Design review: a minibinder against a Streptococcus VTC domain protein

Target, the VTC domain protein: MKPLETSFERIETKYMVSKTDLQDLIEDLKDYLVEDDYPTSTISNIYFDTEDFQLIQDSLQDQHKKEKIRMRTYLAQPNADSPVFLEIKSKDEAGVGHKHRVLSQSDTITQLITKGWGGNLIKDSFLVAEVQKLRQRYSEALKPRIYISYDRFSLKEKKKIQGFPYQKIRVTLDQNLIYRDKQVCLFADKKACLS

Starting binder, 78 residues: SSEDYDYTISIVSPALDVLRGARIISPVLRVEKPDNGDRTYTFSVVYENPEGEIKELALVVTYIRGERGLSISLRRLN

Modelled complex:
Amino acid sequence: MKPLETSFERIETKYMVSKTDLQDLIEDLKDYLVEDDYPTSTISNIYFDTEDFQLIQDSLQDQHKKEKIRMRTYLAQPNADSPVFLEIKSKDEAGVGHKHRVLSQSDTITQLITKGWGGNLIKDSFLVAEVQKLRQRYSEALKPRIYISYDRFSLKEKKKIQGFPYQKIRVTLDQNLIYRDKQVCLFADKKACLS
Amino acid sequence: SSEDYDYTISIVSPALDVLRGARIISPVLRVEKPDNGDRTYTFSVVYENPEGEIKELALVVTYIRGERGLSISLRRLN
Repeated sequence: MKPLETSFERIETKYMVSKTDLQDLIEDLKDYLVEDDYPTSTISNIYFDTEDFQLIQDSLQDQHKKEKIRMRTYLAQPNADSPVFLEIKSKDEAGVGHKHRVLSQSDTITQLITKGWGGNLIKDSFLVAEVQKLRQRYSEALKPRIYISYDRFSLKEKKKIQGFPYQKIRVTLDQNLIYRDKQVCLFADKKACLS
Repeated sequence: SSEDYDYTISIVSPALDVLRGARIISPVLRVEKPDNGDRTYTFSVVYENPEGEIKELALVVTYIRGERGLSISLRRLN
């Protein structure tokens, strides 16, 4: 588990691009970009929310209450024993994003978020406390509500790019988006999701 | 396929002082492809500053085909 970086704040901005423009951009930048260490992955997410989607609604109405809580895997075919991340994302009043995460397992994360149980099985007491605080802010239970997956390809700069001395550039290309708000589960086998 | 898939490019930068306290309105990518083979990619962020003014900050990346060179600048466009 990698410790939190404390020395640098970052802003990520996502741009929609056509396939043709993307191909031109990658070709134009090919001498300046290389594949990241793990360049391809399938990212699957389960976002937790109340029955009435109060977290999403609060996020849309109040820019100071932008919180998301999810579990995420980078595996193409995860199963019940696969490692998954528990993640909380928020924004402060200055608009700076904060993300905390820890590696765990799907059932452990789900029990903590939905029922408040088993936090001692997660090796990050700060993140467990943040989950409990989030659960207390909402009167209705949090449950798995949205599944989103996509295929990611990651590139990084080969070397320092002249004219941009203070920032490493990372380029991620996301495609094949799948969204579901029914049958919300990380696993293809529906029986594995009914734990 | 019958529909274009929109691809997403993420640009990660330091938290810029100019965006502190700002309300982000939209990211915009503009692509210019003049006949000489150069290409310019303008990665813009449109934002409202704390004074309520609408501003645009852009990362401008120009590929210069004849030199196989890349020019990058960060600009305020208004």

The binder's first strand runs between two target strands, making backbone hydrogen bonds with target Thr13 and Tyr15 on one side and Asp174 on the other. Its sheet covers target Tyr15 and Val17 and meets a target helix bearing Leu22, Leu25 and the acidic Asp21, Asp24 and Asp28. The binder's helix lies against the target loop from Glu9 to Ile11. All structures and binding changes here are computed predictions, and none is measured in the lab.

Replacements are always in the binder, and each design is built from the running best and compared with it.

1. Ser10Gly leaves predicted affinity about the same. In the first strand, the serine rests against target Glu12 and hydrogen bonds to it and to Thr172. Glycine gives up these contacts but pairs its backbone with that of target Thr172, which may offset the loss. The starting binder remains the running best.

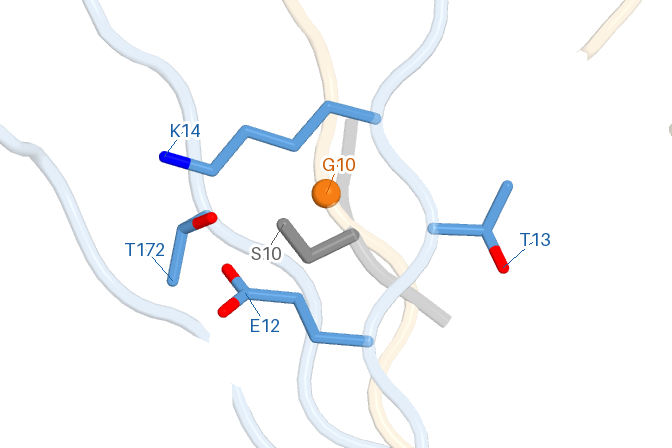
Ser10Gly with target Glu12, Thr13, Lys14 and Thr172, with the old side chain in gray, the new in orange and target residues in blue. Throughout, dashed lines are the polar contacts of just the one model drawn; the text counts only contacts that most of the models share.

2. With Tyr41Trp, the modelled interaction gets stronger. The third-strand tyrosine lies against target Leu25 and Asp28, hydrogen bonding to Asp28 and the helix backbone. Tryptophan keeps a bond to target Asp28 and spreads across Asp21, Asp24 and Leu25, while binder Phe43 also reaches that leucine. The broader ring probably covers the helix better, although binder Val31 and Leu59 lose packing. Tyr41Trp is carried forward.

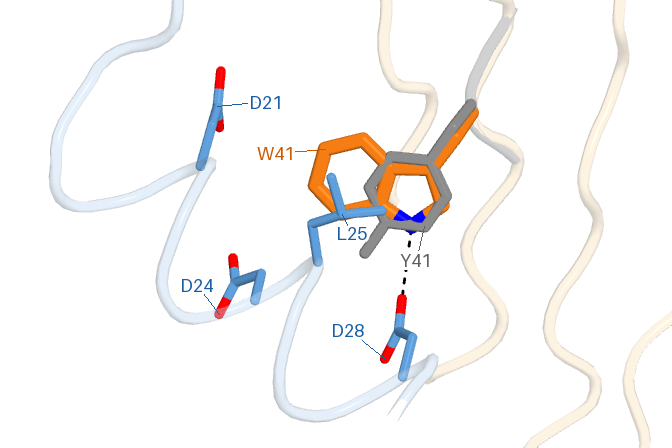
Tyr41Trp with target Asp21, Asp24, Leu25 and Asp28.

3. Val31Tyr brings a large predicted loss. The valine, in the second strand, only grazes target Asp21. The tyrosine design cannot be placed reliably on the target, so there are no new contacts to interpret. The ring may be too bulky for this spot, but that is conjecture.

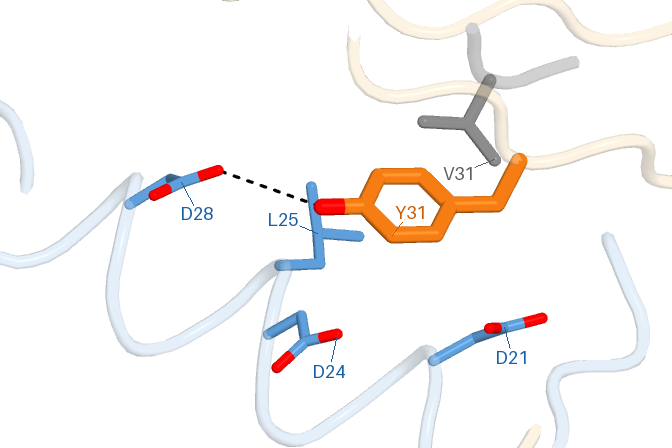
Val31Tyr with target Asp21, Asp24, Leu25 and Asp28.

4. Val12Gln increases predicted affinity. At the end of the first strand, both residues lie against target Arg10 and Glu12 and pair with the backbone of target Arg170. Glutamine adds a hydrogen bond to target Glu12, and its amide plausibly suits these charged neighbours better than valine's methyl groups do. It joins Tyr41Trp in the running best.

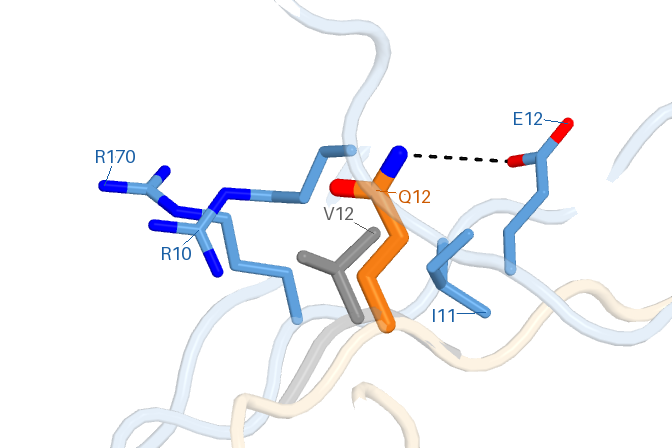
Val12Gln with target Arg10, Ile11, Glu12 and Arg170.

5. Arg20Ala + Pro27Val + Val61Ser + Arg68Glu makes the modelled interaction much weaker. The binder shifts on the target. Loop position 20 lets go of target Glu9 and Ile11, and the charge reversal at loop position 68 removes a salt bridge to target Asp31. In the sheet, position 27 trades target Tyr15 for Ile11 and Thr13, and position 61 loses a faint contact with target Leu29. No single replacement can be blamed.

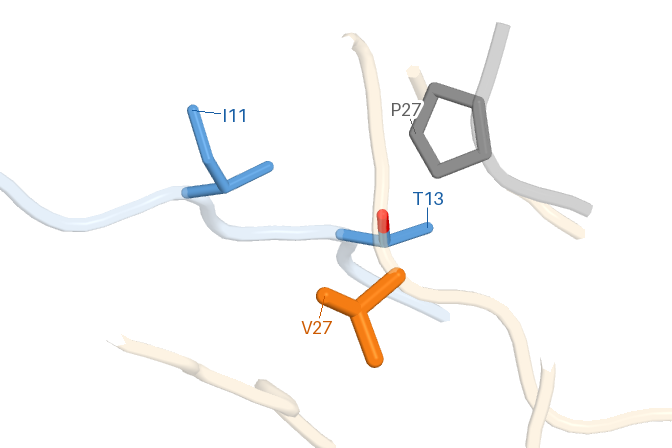
Pro27Val with target Ile11 and Thr13, the earlier binder overlaid on the new pose.

6. For Leu16Ile, predicted affinity decreases sharply. From the binder's helix, leucine presses against target Ile11 and Glu12, whereas isoleucine only brushes Ile11. Contacts along the first strand also rearrange. Isoleucine is just as hydrophobic but branches next to the backbone, so shape and a poorer fit to a helix are the likely problems.

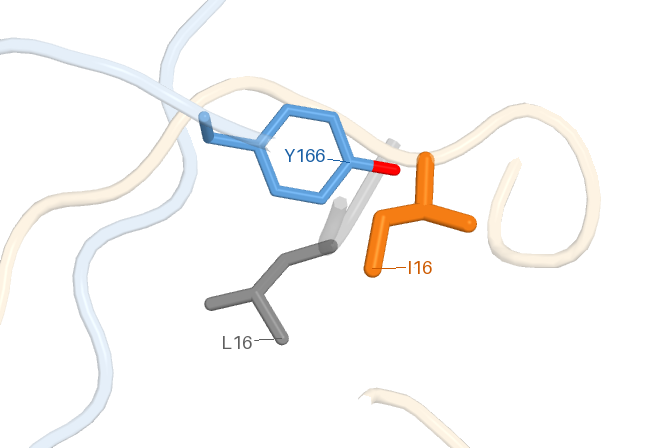
Leu16Ile with target Tyr166, the earlier binder overlaid on the new pose.

7. Leu16Lys gives a predicted loss. Lysine forms a salt bridge with target Glu9 but leaves Ile11 and Glu12, and binder Gln12 and Arg20 each lose a hydrogen bond. Taken with the isoleucine result, this suggests that leucine's fit against target Ile11 matters, and that a new charge pair does not make up for it. Leu16 stays.

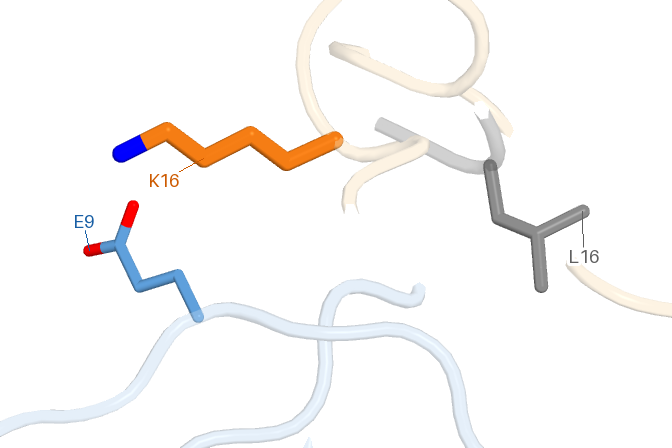
Leu16Lys with target Glu9, the earlier binder overlaid on the new pose.

8. With Arg39Asn, the modelled interaction gets weaker. The third-strand arginine lies along target Asp24 and Asp28 and forms salt bridges with both. Asparagine, shorter and neutral, holds no lasting contact. Losing a positive charge opposite this acidic helix is the likely cost.

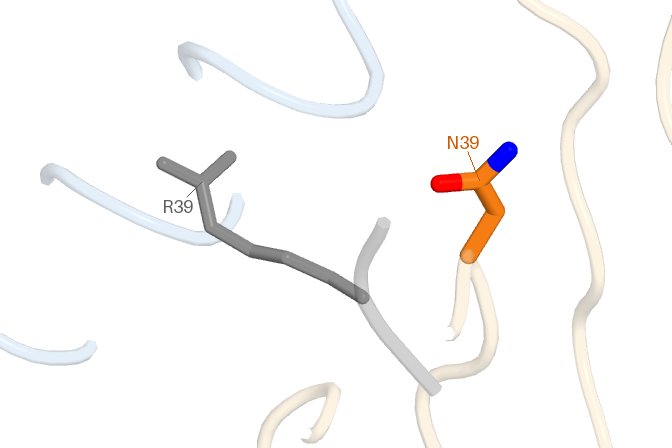
Arg39Asn, the earlier binder overlaid on the new pose, with no target residue near enough to draw.

9. Arg20Trp + Gly21Trp + Leu29Phe + Ser44Trp produces a large predicted loss. Beforehand, binder Arg20 holds target Glu9 and Ile11, and binder Leu29 sits on target Tyr15 and Val17, while Gly21 in the binder's loop and Ser44 in its third strand make only marginal contact. With four new aromatic rings, no trustworthy arrangement of the complex emerges. Crowding is plausible, but the cause cannot be isolated.

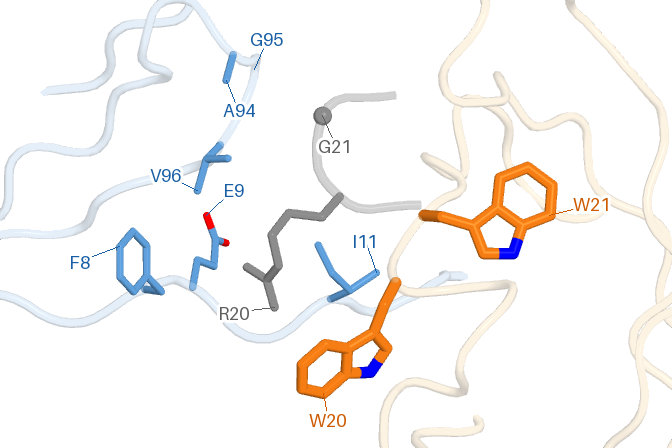
Arg20Trp + Gly21Trp overlaid on the earlier design's pose, with target Phe8, Glu9, Ile11 and Ala94 to Val96.

10. Ser13Asn + Leu16Glu + Leu19Gln + Leu70Glu decreases predicted affinity greatly. The binder moves, and its Asn13 gains a backbone bond to target Ile11. However, helix positions 16 and 19 no longer cover that isoleucine, and loop position 70 leaves target Leu29, Tyr32 and Phe164. Making three leucines polar probably undoes two hydrophobic patches, though their shares are unknown.

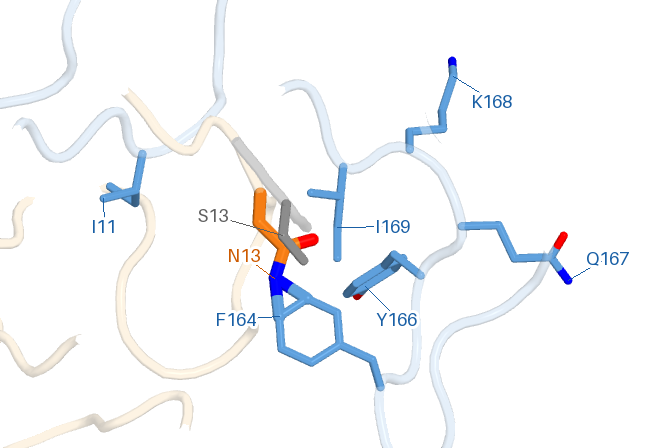
Ser13Asn with target Ile11, Phe164 and Tyr166 to Ile169.

11. Arg39Tyr weakens the modelled interaction. Tyrosine still lies against target Asp24 and Asp28 but cannot form arginine's salt bridges. Since asparagine and tyrosine both fall short, one without contact and one with it, charge appears to be what this position needs. Arg39 is retained.

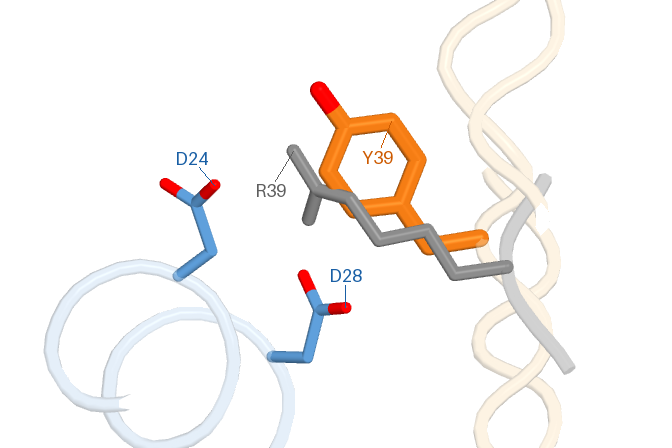
Arg39Tyr with target Asp24 and Asp28.

12. Val31Ala results in a predicted loss. Valine's light touch on target Asp21 disappears, as do the salt bridges from nearby binder Lys33 to target Asp21 and Asp24. With both a larger and a smaller residue faring worse, valine may be the size that holds this part of the binder's sheet in position.

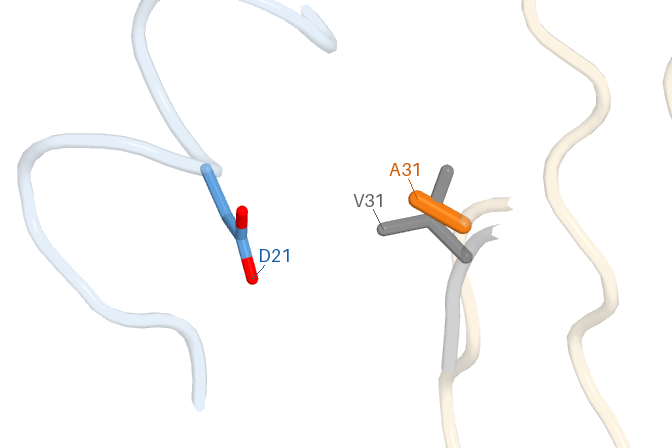
Val31Ala with target Asp21.

13. Thr8Ile + Ser10Gly + Pro27Thr + Tyr63Lys yields a predicted gain. In the first strand, Ile8 keeps the backbone bond to target Asp174 and adds packing against target Lys14, while Gly10 adds a second hydrogen bond to target Thr172. Binder Thr27 stays on target Tyr15 and bonds to the backbone of target Lys14, as proline's side chain cannot. In the fourth strand, Lys63 keeps tyrosine's contact with target Asp28 and brings a complementary charge, though no salt bridge appears. Binder Gln12 loses its bond to target Glu12. Ser10Gly alone is neutral in the starting binder, and the credit here belongs to the set. All four are carried forward.

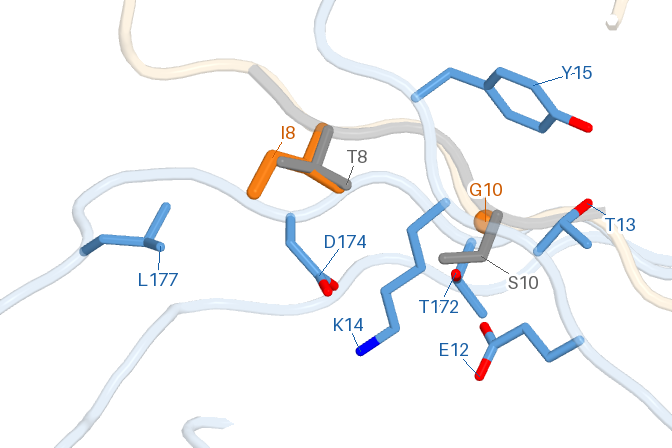
Thr8Ile + Ser10Gly with target Glu12 to Tyr15, Thr172 and Asp174.

14. Asp6Leu makes little difference to predicted affinity. Either residue, in the loop before the first strand, only skims target Asp174, Gln175 and Asn176. The position seems too peripheral for its chemistry to count, and the replacement is not kept.

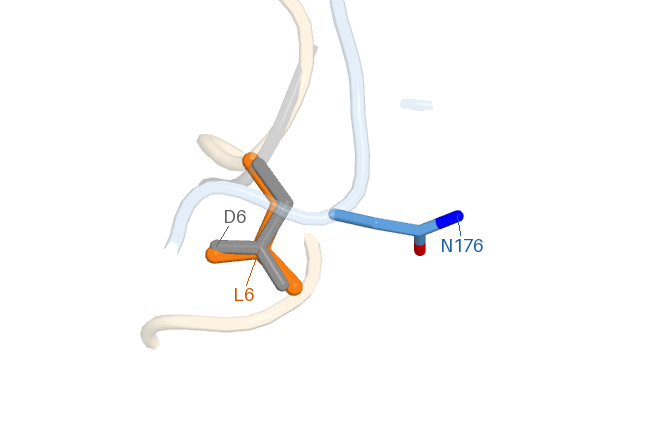
Asp6Leu with target Asn176.

15. After Asp35Glu, the modelled interaction is essentially unchanged. Neither residue has a lasting target contact from this loop, and the replacement preserves the charge while adding only a methylene group. The running best keeps Asp35.

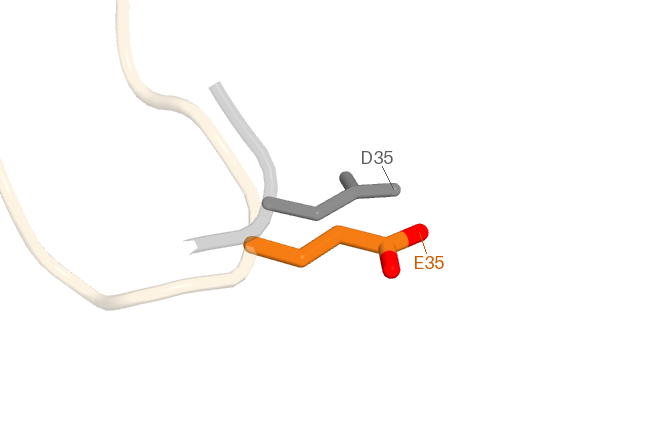
Asp35Glu, with no target residue near enough to draw.

16. Ile9Asp + Ser13Thr + Arg20Gln + Arg23His causes a large predicted loss. First-strand Ile9 pairs with the backbone of target Tyr15 and nestles among target Val17, Leu22 and Leu173, and aspartate keeps none of this. The binder shifts, its Tyr7 comes away from target Val17, Lys19 and Leu22, and position 20 loses its bond to target Glu9. Position 13 remains marginal, while binder His23 settles against target Gln63. A charge at a hydrophobic site is a likely culprit, but Ile9Asp is not tested alone.

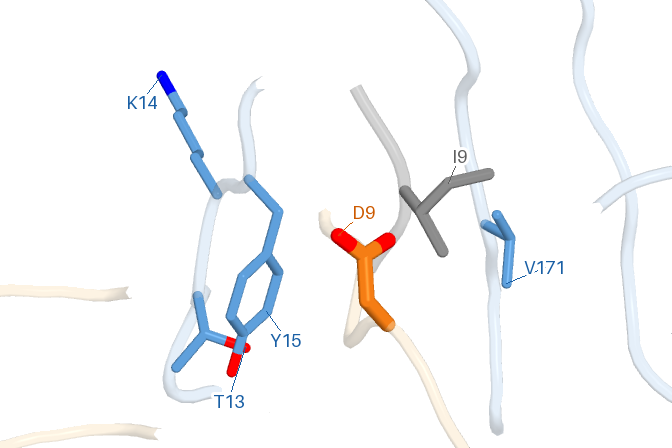
Ile9Asp with target Thr13, Lys14, Tyr15 and Val171, the earlier binder overlaid on the new pose.

The best overall is design 13, which carries Thr8Ile + Ser10Gly + Val12Gln + Pro27Thr + Tyr41Trp + Tyr63Lys. Its predicted affinity is far above that of the starting binder, and its interface is modelled with confidence.

Final binder: SSEDYDYIIGIQSPALDVLRGARIISTVLRVEKPDNGDRTWTFSVVYENPEGEIKELALVVTKIRGERGLSISLRRLN

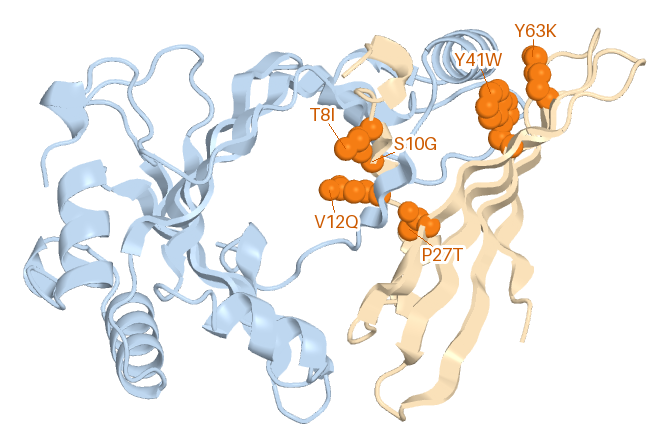
The whole final complex, with the target in pale blue, the binder in pale orange and side chains that differ from the start as orange spheres.

The predictions favor a binder whose residues 7 to 12 pair with both target strands, with hydrophobic Ile9 facing target Val17, Leu22 and Leu173, and glutamine in preference to valine at position 12. Against the target's acidic helix, they favor a broad aromatic ring at binder position 41 and a long, positive side chain at 39. Leucine is preferred at binder position 16, beside target Ile11, and valine at 31 despite its scant contact. Binder Ile8, Gly10, Thr27 and Lys63 are supported only as a group, and the case for keeping its Ile9, Leu19, Arg20 and Leu70 rests on contacts and combined replacements.

The changes to avoid are neutralizing position 39, resizing position 31 and reshaping position 16, and probably also making the hydrophobic contacts polar or adding several bulky rings at once. The replacements tried at binder loop positions 6 and 35 offer no predicted gain.